# Fitting a Minibinder to an HxlR-Type Protein

Let us begin with an arginine on the target, which offers a binder both a positive charge to pair with and a long stalk to lean on. The target is a helix-turn-helix (HTH) HxlR-type domain-containing protein from Gammaproteobacteria. Every structure and outcome we discuss is computed, and none is measured.

Here is the target: MVSKNEHLNRSQCPVALGLDVVGDHWTLLIVRDLLIMGKHEYRELLESDEGISSNILTDRLNKLQEQDLVSWINHPESKRRKLYYLTDKGKDLIHILIALVRWSAKHRADEIVIPADKLQNMQQSPRQFVDSTLGRLAQWETTFGIVAT

Here is our starting binder, a helical chain of 92 residues: DEAIREVEKRLSLANFGDDEPYYGDAARALLRAIEAAGGDPRRRRRLRFEAARLRALYEYREEKSASSGPSPALEEVRRLLERAEEALRRSS

Here is the predicted structure of the unmutated complex.
């Protein structure tokens, strides 16, 4: 009797497991906006330079919530709107973002238009970049009453 | 609401750049948006929310300057932010 066990047997490679979460074009860009750009409203996320569609943004935010990477509170201005925020699990994705930036800065440098000093922080002082980014995010969370999870 | 959208753009730049000139630009955009809003209660309520976002950034940066004291640029950000917060507390 092999068929039932075949449905449960799949790769548990850490790379494959990670790609199940972040292996599409949009998920890490949404995480970038929440983590680094200070964008917490749906409209702000929709206005990204990469041109995400509303259908895709809604789908990806739902998946991120189901995966306990993103949560939300009611917007202080309107109960019909949300402020999205990263959970502690979601914030750990900053390390993947830094790895992507470092790879791109090494191999696609001539295509990058971000100021060199901002890239230098991610490349030369990644621990300091993580600490400052998470520190600014924590202050935002305190201001809007979000308790660390 | 072009003025409010400019505040939001400057706040995103300040988050990414994390440097006093970006904070100053956001504070000046906030003051311009307050002037443009006049007495409009919906716009003023929105701008209080945006001011809180800038206050959070300022508080983080001020905490990091505690041992060395704030730079003149950070003091200017504080002054501009306090002007904006006071303007938003007053009834027009």
């Amino acid at each position: 009797m092999v068929s039932k066990n075949e449905h449960l047997n799949r790769s548990q490679c850490p790379v494959a497991l990670g790609l199940d979460v972040v292996g599409d074009h949009w998920t890490l860009l949404i995480v970038r906006d929440l983590l680094i750009m200070g964008k917490h409203e749906y409209r702000e996320l929709l206005e990204s330079d990469e041109g995400i569609s509303s259908n895709i943004l809604t789908d990806r935010l739902n998946k991120l919530q189901e995966q306990d990477l993103v949560s939300w509170i009611n917007h202080p201005e309107s109960k019909r709107r949300k402020l999205y925020y990263l959970t502690d699990k979601g914030k750990d994705l900053i390390h993947i973002l830094i790895a992507l930036v470092r790879w791109s800065a090494k191999h696609r440098a001539d295509e990058i238009v971000i100021p060199a000093d901002k890239l230098q922080n991610m490349q030369q002082s990644p621990r300091q970049f993580v600490d400052s980014t998470l520190g600014r995010l924590a202050q935002w969370e305190t201001t809007f009453g979000i308790v660390a999870t | 609401d072009e003025a409010i959208r400019e505040v939001e753009k400057r706040l995103s730049l300040a988050n990414f750049g994390d440097d006093e000139p970006y904070y100053g630009d956001a504070a000046r955009a906030l003051l311009r948006a307050i002037e443009a809003a006049g007495g409009d209660p919906r716009r003023r309520r929105r701008l209080r929310f945006e001011a809180a976002r800038l206050r959070a950034l300022y508080e983080y940066r001020e905490e990091k300057s505690a041992s060395s004291g704030p730079s003149p640029a950070l003091e200017e950000v504080r002054r501009l932010l306090e002007r904006a917060e006071e303007a938003l507390r007053r009834s027009s």

That arginine is the target's Arg136. The binder meets the site mainly with its first and third helices. Each trial makes substitutions in the best binder so far, which we call the incumbent.

## 1. G17M

Binder Gly17, in the first helix, only grazes target Lys118. Our model suggests that G17M enhances recognition of the target, so it joins the incumbent. The methionine rests against target Pro115 and Lys118, and binder Phe16 gains a backbone hydrogen bond to that lysine. A flexible, nonpolar side chain probably covers surface that glycine leaves bare.

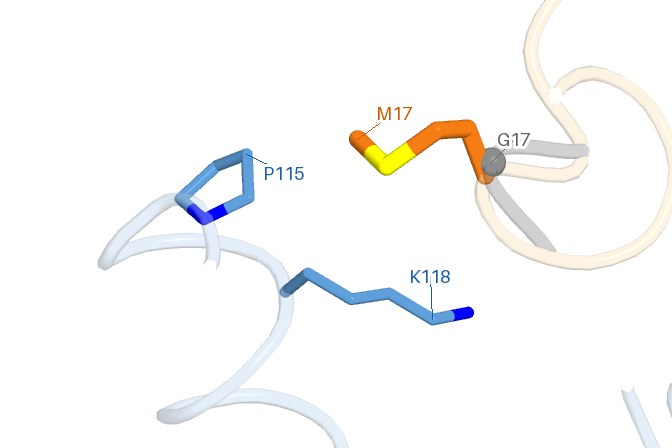
G17M beside target Pro115 and Lys118, with the old side chain gray, the new one orange and target residues blue. Only one of the repeated predictions is pictured each time, with dashes for its possible hydrogen bonds; the text follows the consensus of the predictions, so the two can differ.

## 2. R46Q

In the third helix, binder Arg46 forms a salt bridge with target Glu41 but sits near the target's positive Arg43 and Arg81. Per the model, binding after R46Q moves neither up nor down, and the incumbent stays. Glutamine hydrogen-bonds to Glu41 and Arg81. Losing attraction and repulsion together may be an even trade.

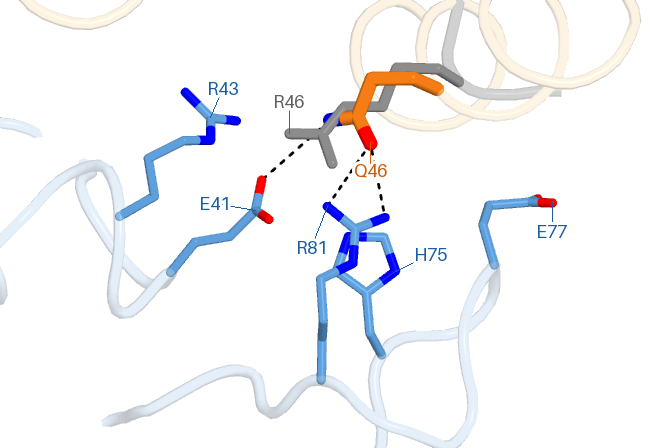
R46Q with target Glu41, Arg43 and Arg81.

## 3. F49I

Binder Phe49, also in the third helix, nestles against target His75, Pro76, Glu77, Leu83 and Phe144. Applied to the incumbent, F49I is predicted to disfavor binding. Isoleucine keeps only Pro76 and Phe144. It is hydrophobic too, but apparently lacks the ring's reach.

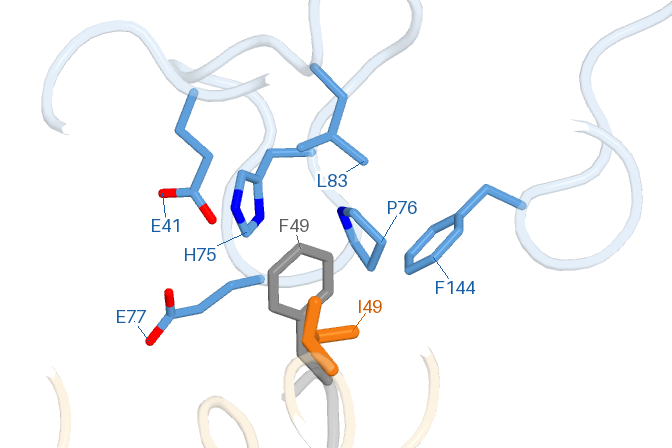
F49I with target His75, Pro76, Leu83 and Phe144.

## 4. N15A, F16N, F49Y, A56S

In the first helix, binder Asn15 touches target Met37 and Gly38 and makes a backbone hydrogen bond to Arg136, while Phe16 lies against Ile36, Met37, Ile114 and Lys118. Binder Phe49 fills the patch we just saw, and Ala56 meets target Gln139 and Thr143.

Versus the incumbent, this variant is predicted to be a far weaker binder. The model cannot place it reliably. A polar asparagine replacing Phe16 among greasy neighbors is one suspect, but we cannot separate the substitutions.

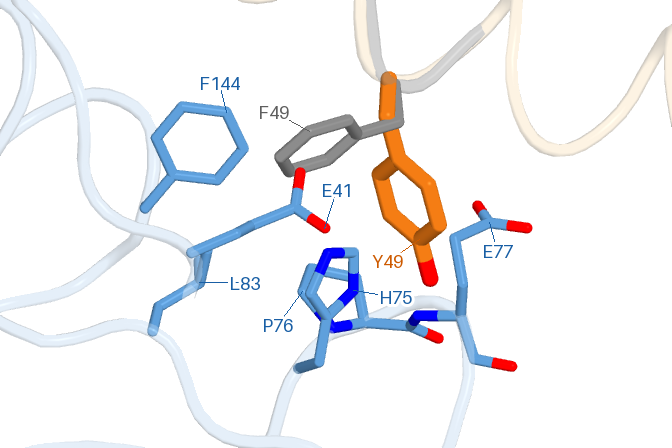
F49Y laid onto the earlier design's pose, near target His75, Pro76, Leu83 and Phe144.

## 5. N15F, M17F, A52S, R53M

We return to binder Asn15, by target Met37, and Met17, by target Pro115 and Lys118. Binder Ala52 and Arg53 both touch target Phe144, and Arg53 also pairs with Glu44 and hydrogen-bonds to the Gly38 backbone.

If these substitutions are introduced, the computed verdict is severe impairment. Phe15 adds contact with target Ile36 and Leu137, but Phe17 loses Pro115, and Ser52 scarcely reaches Phe144. Met53 meets target Trp140 and Phe144 without the arginine's polar bonds, and binder Phe16 lets go of Lys118. Together, the losses presumably outweigh the new packing.

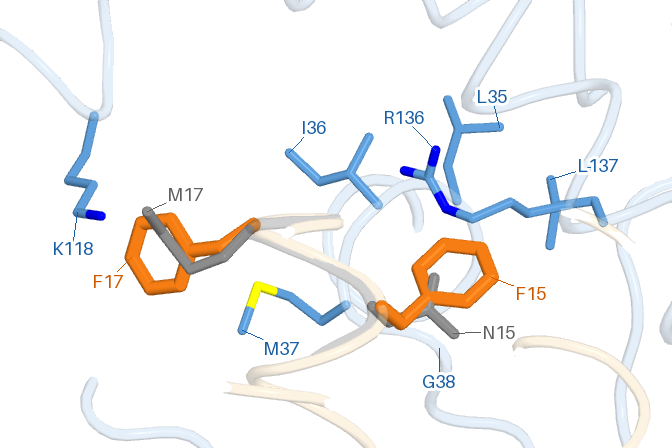
N15F and M17F with target Ile36, Met37, Lys118, Arg136 and Leu137.

## 6. S12L, F16Y, L57A, Y60L

Binder Ser12 hydrogen-bonds to the backbone of target Met37, a residue Phe16 also touches. In the third helix, Leu57 leans on target Arg136, and Tyr60 spans Ser132, Gly135, Arg136 and Gln139.

When we examine predicted binding, the result is a large loss relative to the incumbent. No trustworthy arrangement emerges. Removing Ser12's hydroxyl and shrinking the side chains around target Arg136 could each contribute.

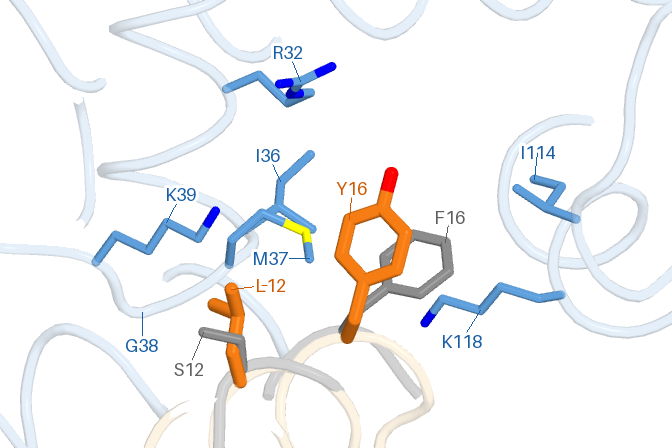
F16Y and S12L laid onto the earlier design's pose, near target Ile36, Met37 and Ile114.

## 7. R5L, F16L, R45K, A52G

Binder Arg5, early in the first helix, pairs with target Glu47 near Arg43, and Phe16 covers the target's Ile36 and Ile114 patch. Binder Arg45 brushes target Glu77, and Ala52 touches Phe144.

Our model suggests that this set hinders recognition. Lys45 hydrogen-bonds to the Glu77 backbone, but Leu5 forfeits the salt bridge, Leu16 loses both isoleucines, and Gly52 hardly meets Phe144. Thinner packing is a plausible cause, though no substitution is isolated.

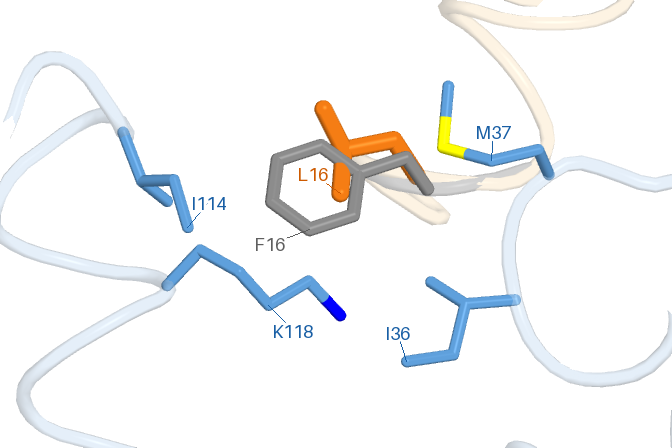
F16L with target Ile36, Met37, Ile114 and Lys118.

## 8. F16L, R42E, A56L, E59I

Alongside binder Phe16 on its nonpolar patch, we change the third helix. Arg42 has no lasting target contact, Ala56 touches target Gln139 and Thr143, and Glu59 touches Gln139.

Per the model, binding moves sharply downward, and the complex is too uncertain to read. F16L still allowed a modelled interface in the previous trial, so its companions probably matter, perhaps through crowding by Leu56.

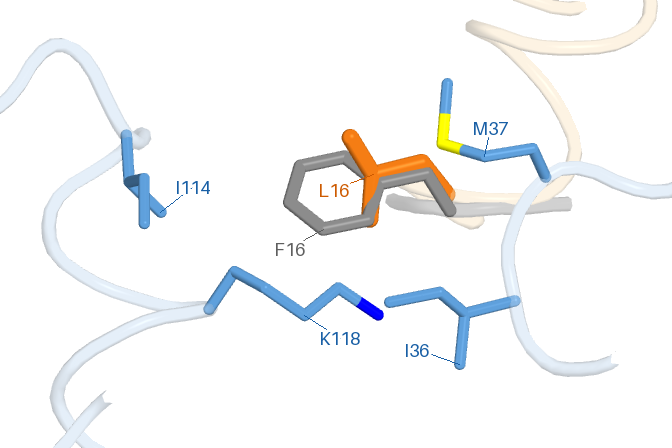
F16L shown against target Ile36, Met37, Ile114 and Lys118.

## 9. A56S

Binder Ala56 sits against target Gln139 and Thr143. Applied to the incumbent, A56S is predicted to be about binding-neutral, and we keep alanine. Serine holds the same contacts, probably because it is nearly as small. By itself, then, it is unlikely to explain trial 4.

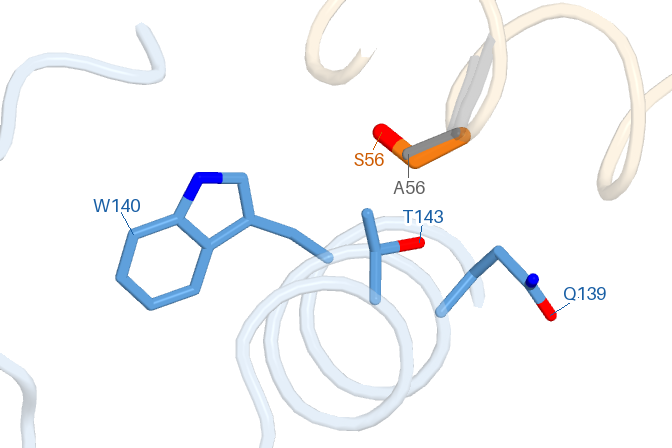
A56S with target Gln139, Trp140 and Thr143.

## 10. N15Q

Binder Asn15 lies between target Met37, Gly38 and Arg136. Versus the incumbent, the N15Q variant is expected to be the weaker binder. Glutamine keeps the same packing and backbone hydrogen bond, so the contacts do not explain the drop.

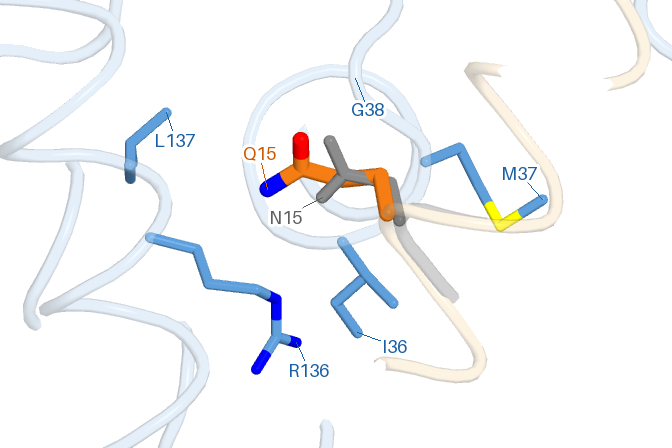
N15Q with target Met37, Gly38 and Arg136.

## 11. D18E

Binder Asp18, in the loop after the first helix, rests on target Arg136 and forms a salt bridge with it. If D18E is introduced, the predicted verdict is impairment. Glutamate keeps that bridge, adds another to target Lys118 and hydrogen-bonds to Ser132, yet binder Leu57 loses touch with Arg136. The longer acid may disturb the fit around the arginine. Extra polar contacts are no guarantee.

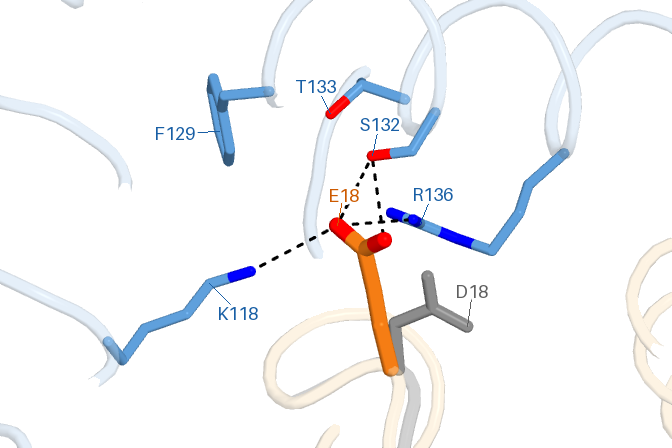
D18E with target Lys118, Ser132 and Arg136.

## 12. R5K, N15G, F49M, L57P

Binder Arg5 pairs with target Glu47, Asn15 and Leu57 both contact target Arg136, and Phe49 occupies the patch by target Leu83. In predicted binding, this variant shows a large loss relative to the incumbent, and the model settles on no dependable placement. Glycine and proline both tend to destabilize helices, so the binder's own shape may suffer.

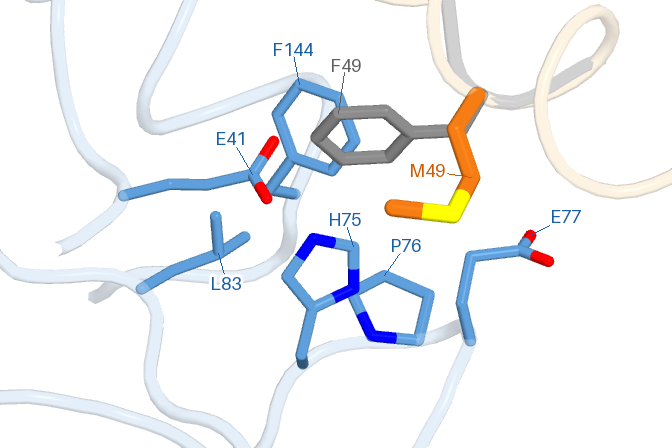
F49M laid onto the earlier design's pose, near target His75, Pro76, Leu83 and Phe144.

## 13. R53K

Binder Arg53 engages target Glu44, Phe144 and the Gly38 backbone. Our model suggests that R53K does not appreciably affect recognition, so arginine stays. Lysine preserves the salt bridge and packing but drops the hydrogen bond. A long, positive side chain seems sufficient here.

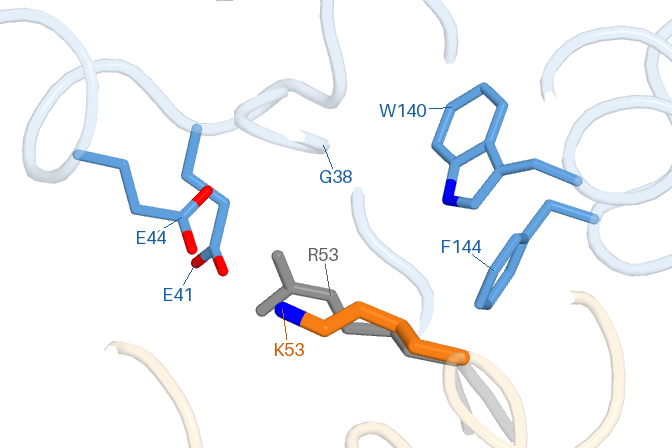
R53K with target Gly38, Glu44 and Phe144.

## 14. N15V

Again we take binder Asn15, with its packing on target Met37 and Gly38 and its backbone bond to Arg136. Per the model, binding after N15V moves downward. Valine keeps the packing but loses the bond, and binder Leu57 slips off Arg136. A short, branched side chain may sit poorly in this helix.

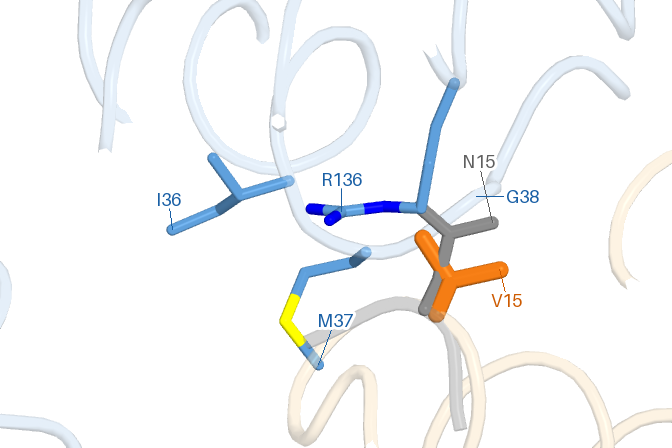
N15V with target Met37, Gly38 and Arg136.

## 15. N15W

Now binder Asn15, beside target Met37, Gly38 and Arg136, becomes tryptophan. Applied to the incumbent, N15W is computed to be roughly binding-neutral, and is not adopted. The ring reaches target Leu137 and Trp140, and the backbone bond survives. However, binder Ser12 stops packing against target Met37, and binder Met17 against Lys118, which may cancel the benefit.

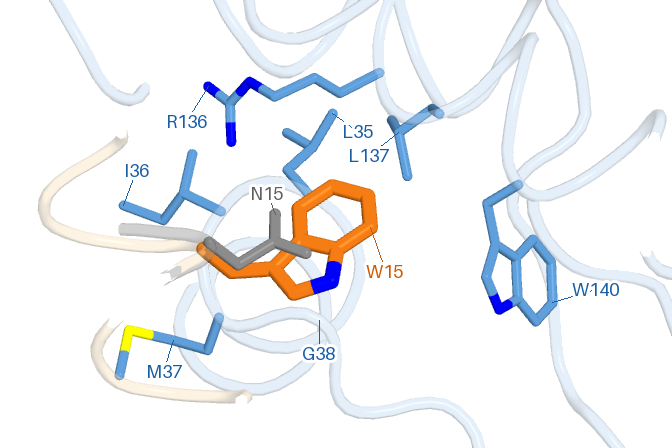
N15W with target Met37, Arg136, Leu137 and Trp140.

## 16. R46E

Binder Arg46 faces the mixed charges of target Glu41, Arg43 and Arg81. Versus the incumbent, the R46E variant is predicted to be about an equally good binder, so nothing changes. Glutamate pairs with Arg81 instead of Glu41, while binder Arg5 loses its bridge to target Glu47. Either charge can evidently find a partner at position 46.

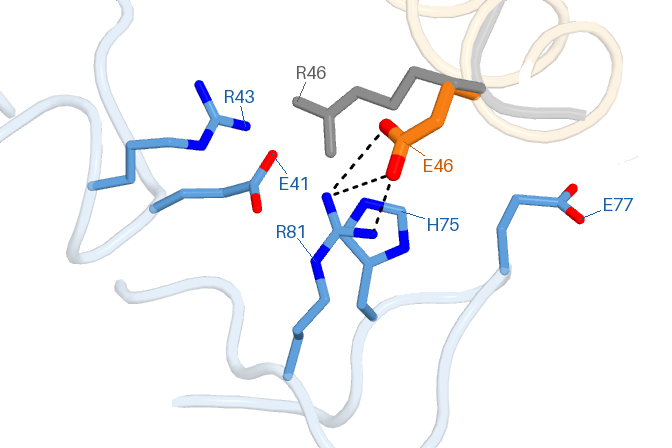
R46E with target Glu41, Arg43 and Arg81.

## 17. N15F, R46D, E50H, Y60W

Binder Asn15 and Tyr60 both contact target Arg136. Binder Arg46 pairs with target Glu41, while Glu50 sits near that same acid, like charge against like.

If these substitutions are introduced, the predicted verdict is improvement, and they all enter the incumbent. Phe15 adds target Ile36 and Leu137 while keeping the backbone bond. Asp46 pairs with Arg81, His50 removes the repulsion from Glu41, and Trp60 covers the tyrosine's old partners. Binder Arg48 also gains a salt bridge to target Glu77, though Phe16 loses Ile114.

Broader packing and better-matched charges probably help, but no substitution earns the credit alone. Remember that N15F also appears in trial 5, with the opposite outcome.

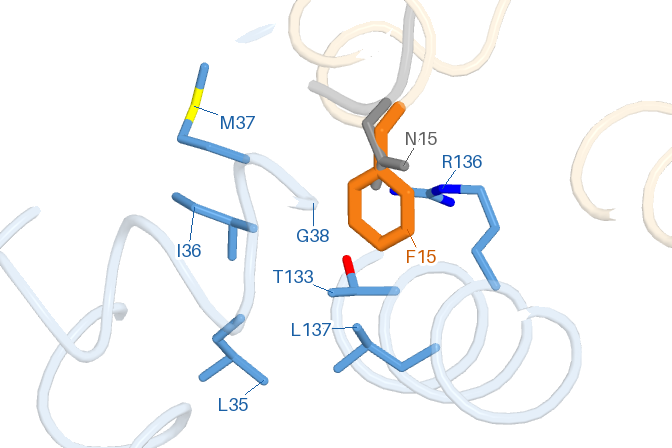
N15F with target Ile36, Met37, Gly38, Arg136 and Leu137.

## What this target wants

The best design carries G17M, N15F, R46D, E50H and Y60W. It is predicted to bind better than the start, with a confidently modelled interface.

Here is its sequence: DEAIREVEKRLSLAFFMDDEPYYGDAARALLRAIEAAGGDPRRRRDLRFHAARLRALYEWREEKSASSGPSPALEEVRRLLERAEEALRRSS

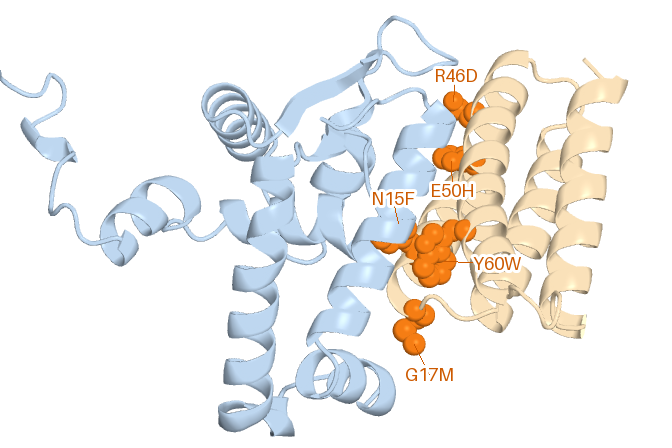
The final complex, with the target pale blue, the binder pale orange and side chains that differ from the start as orange spheres.

The predictions favor nonpolar coverage from the first helix, with methionine at binder position 17 against target Pro115 and Lys118, and phenylalanines at 15 and 16 over Ile36 and Met37. The evidence for those two rings comes only from combined substitutions. In the third helix, they favor phenylalanine at 49, reaching from target His75 to Phe144, and a small residue at 56.

Around target Arg136, the preferred design holds a short acid at binder position 18 and an aromatic ring at 60. Arginine or lysine at 53 suits target Glu44. Position 46 tolerates either charge, and an acid there pairs with target Arg81.

The predictions argue against isoleucine at 49, glutamate at 18, and glutamine or valine at 15. More tentatively, they discourage replacing Phe16 or putting glycine or proline into the contacting helices.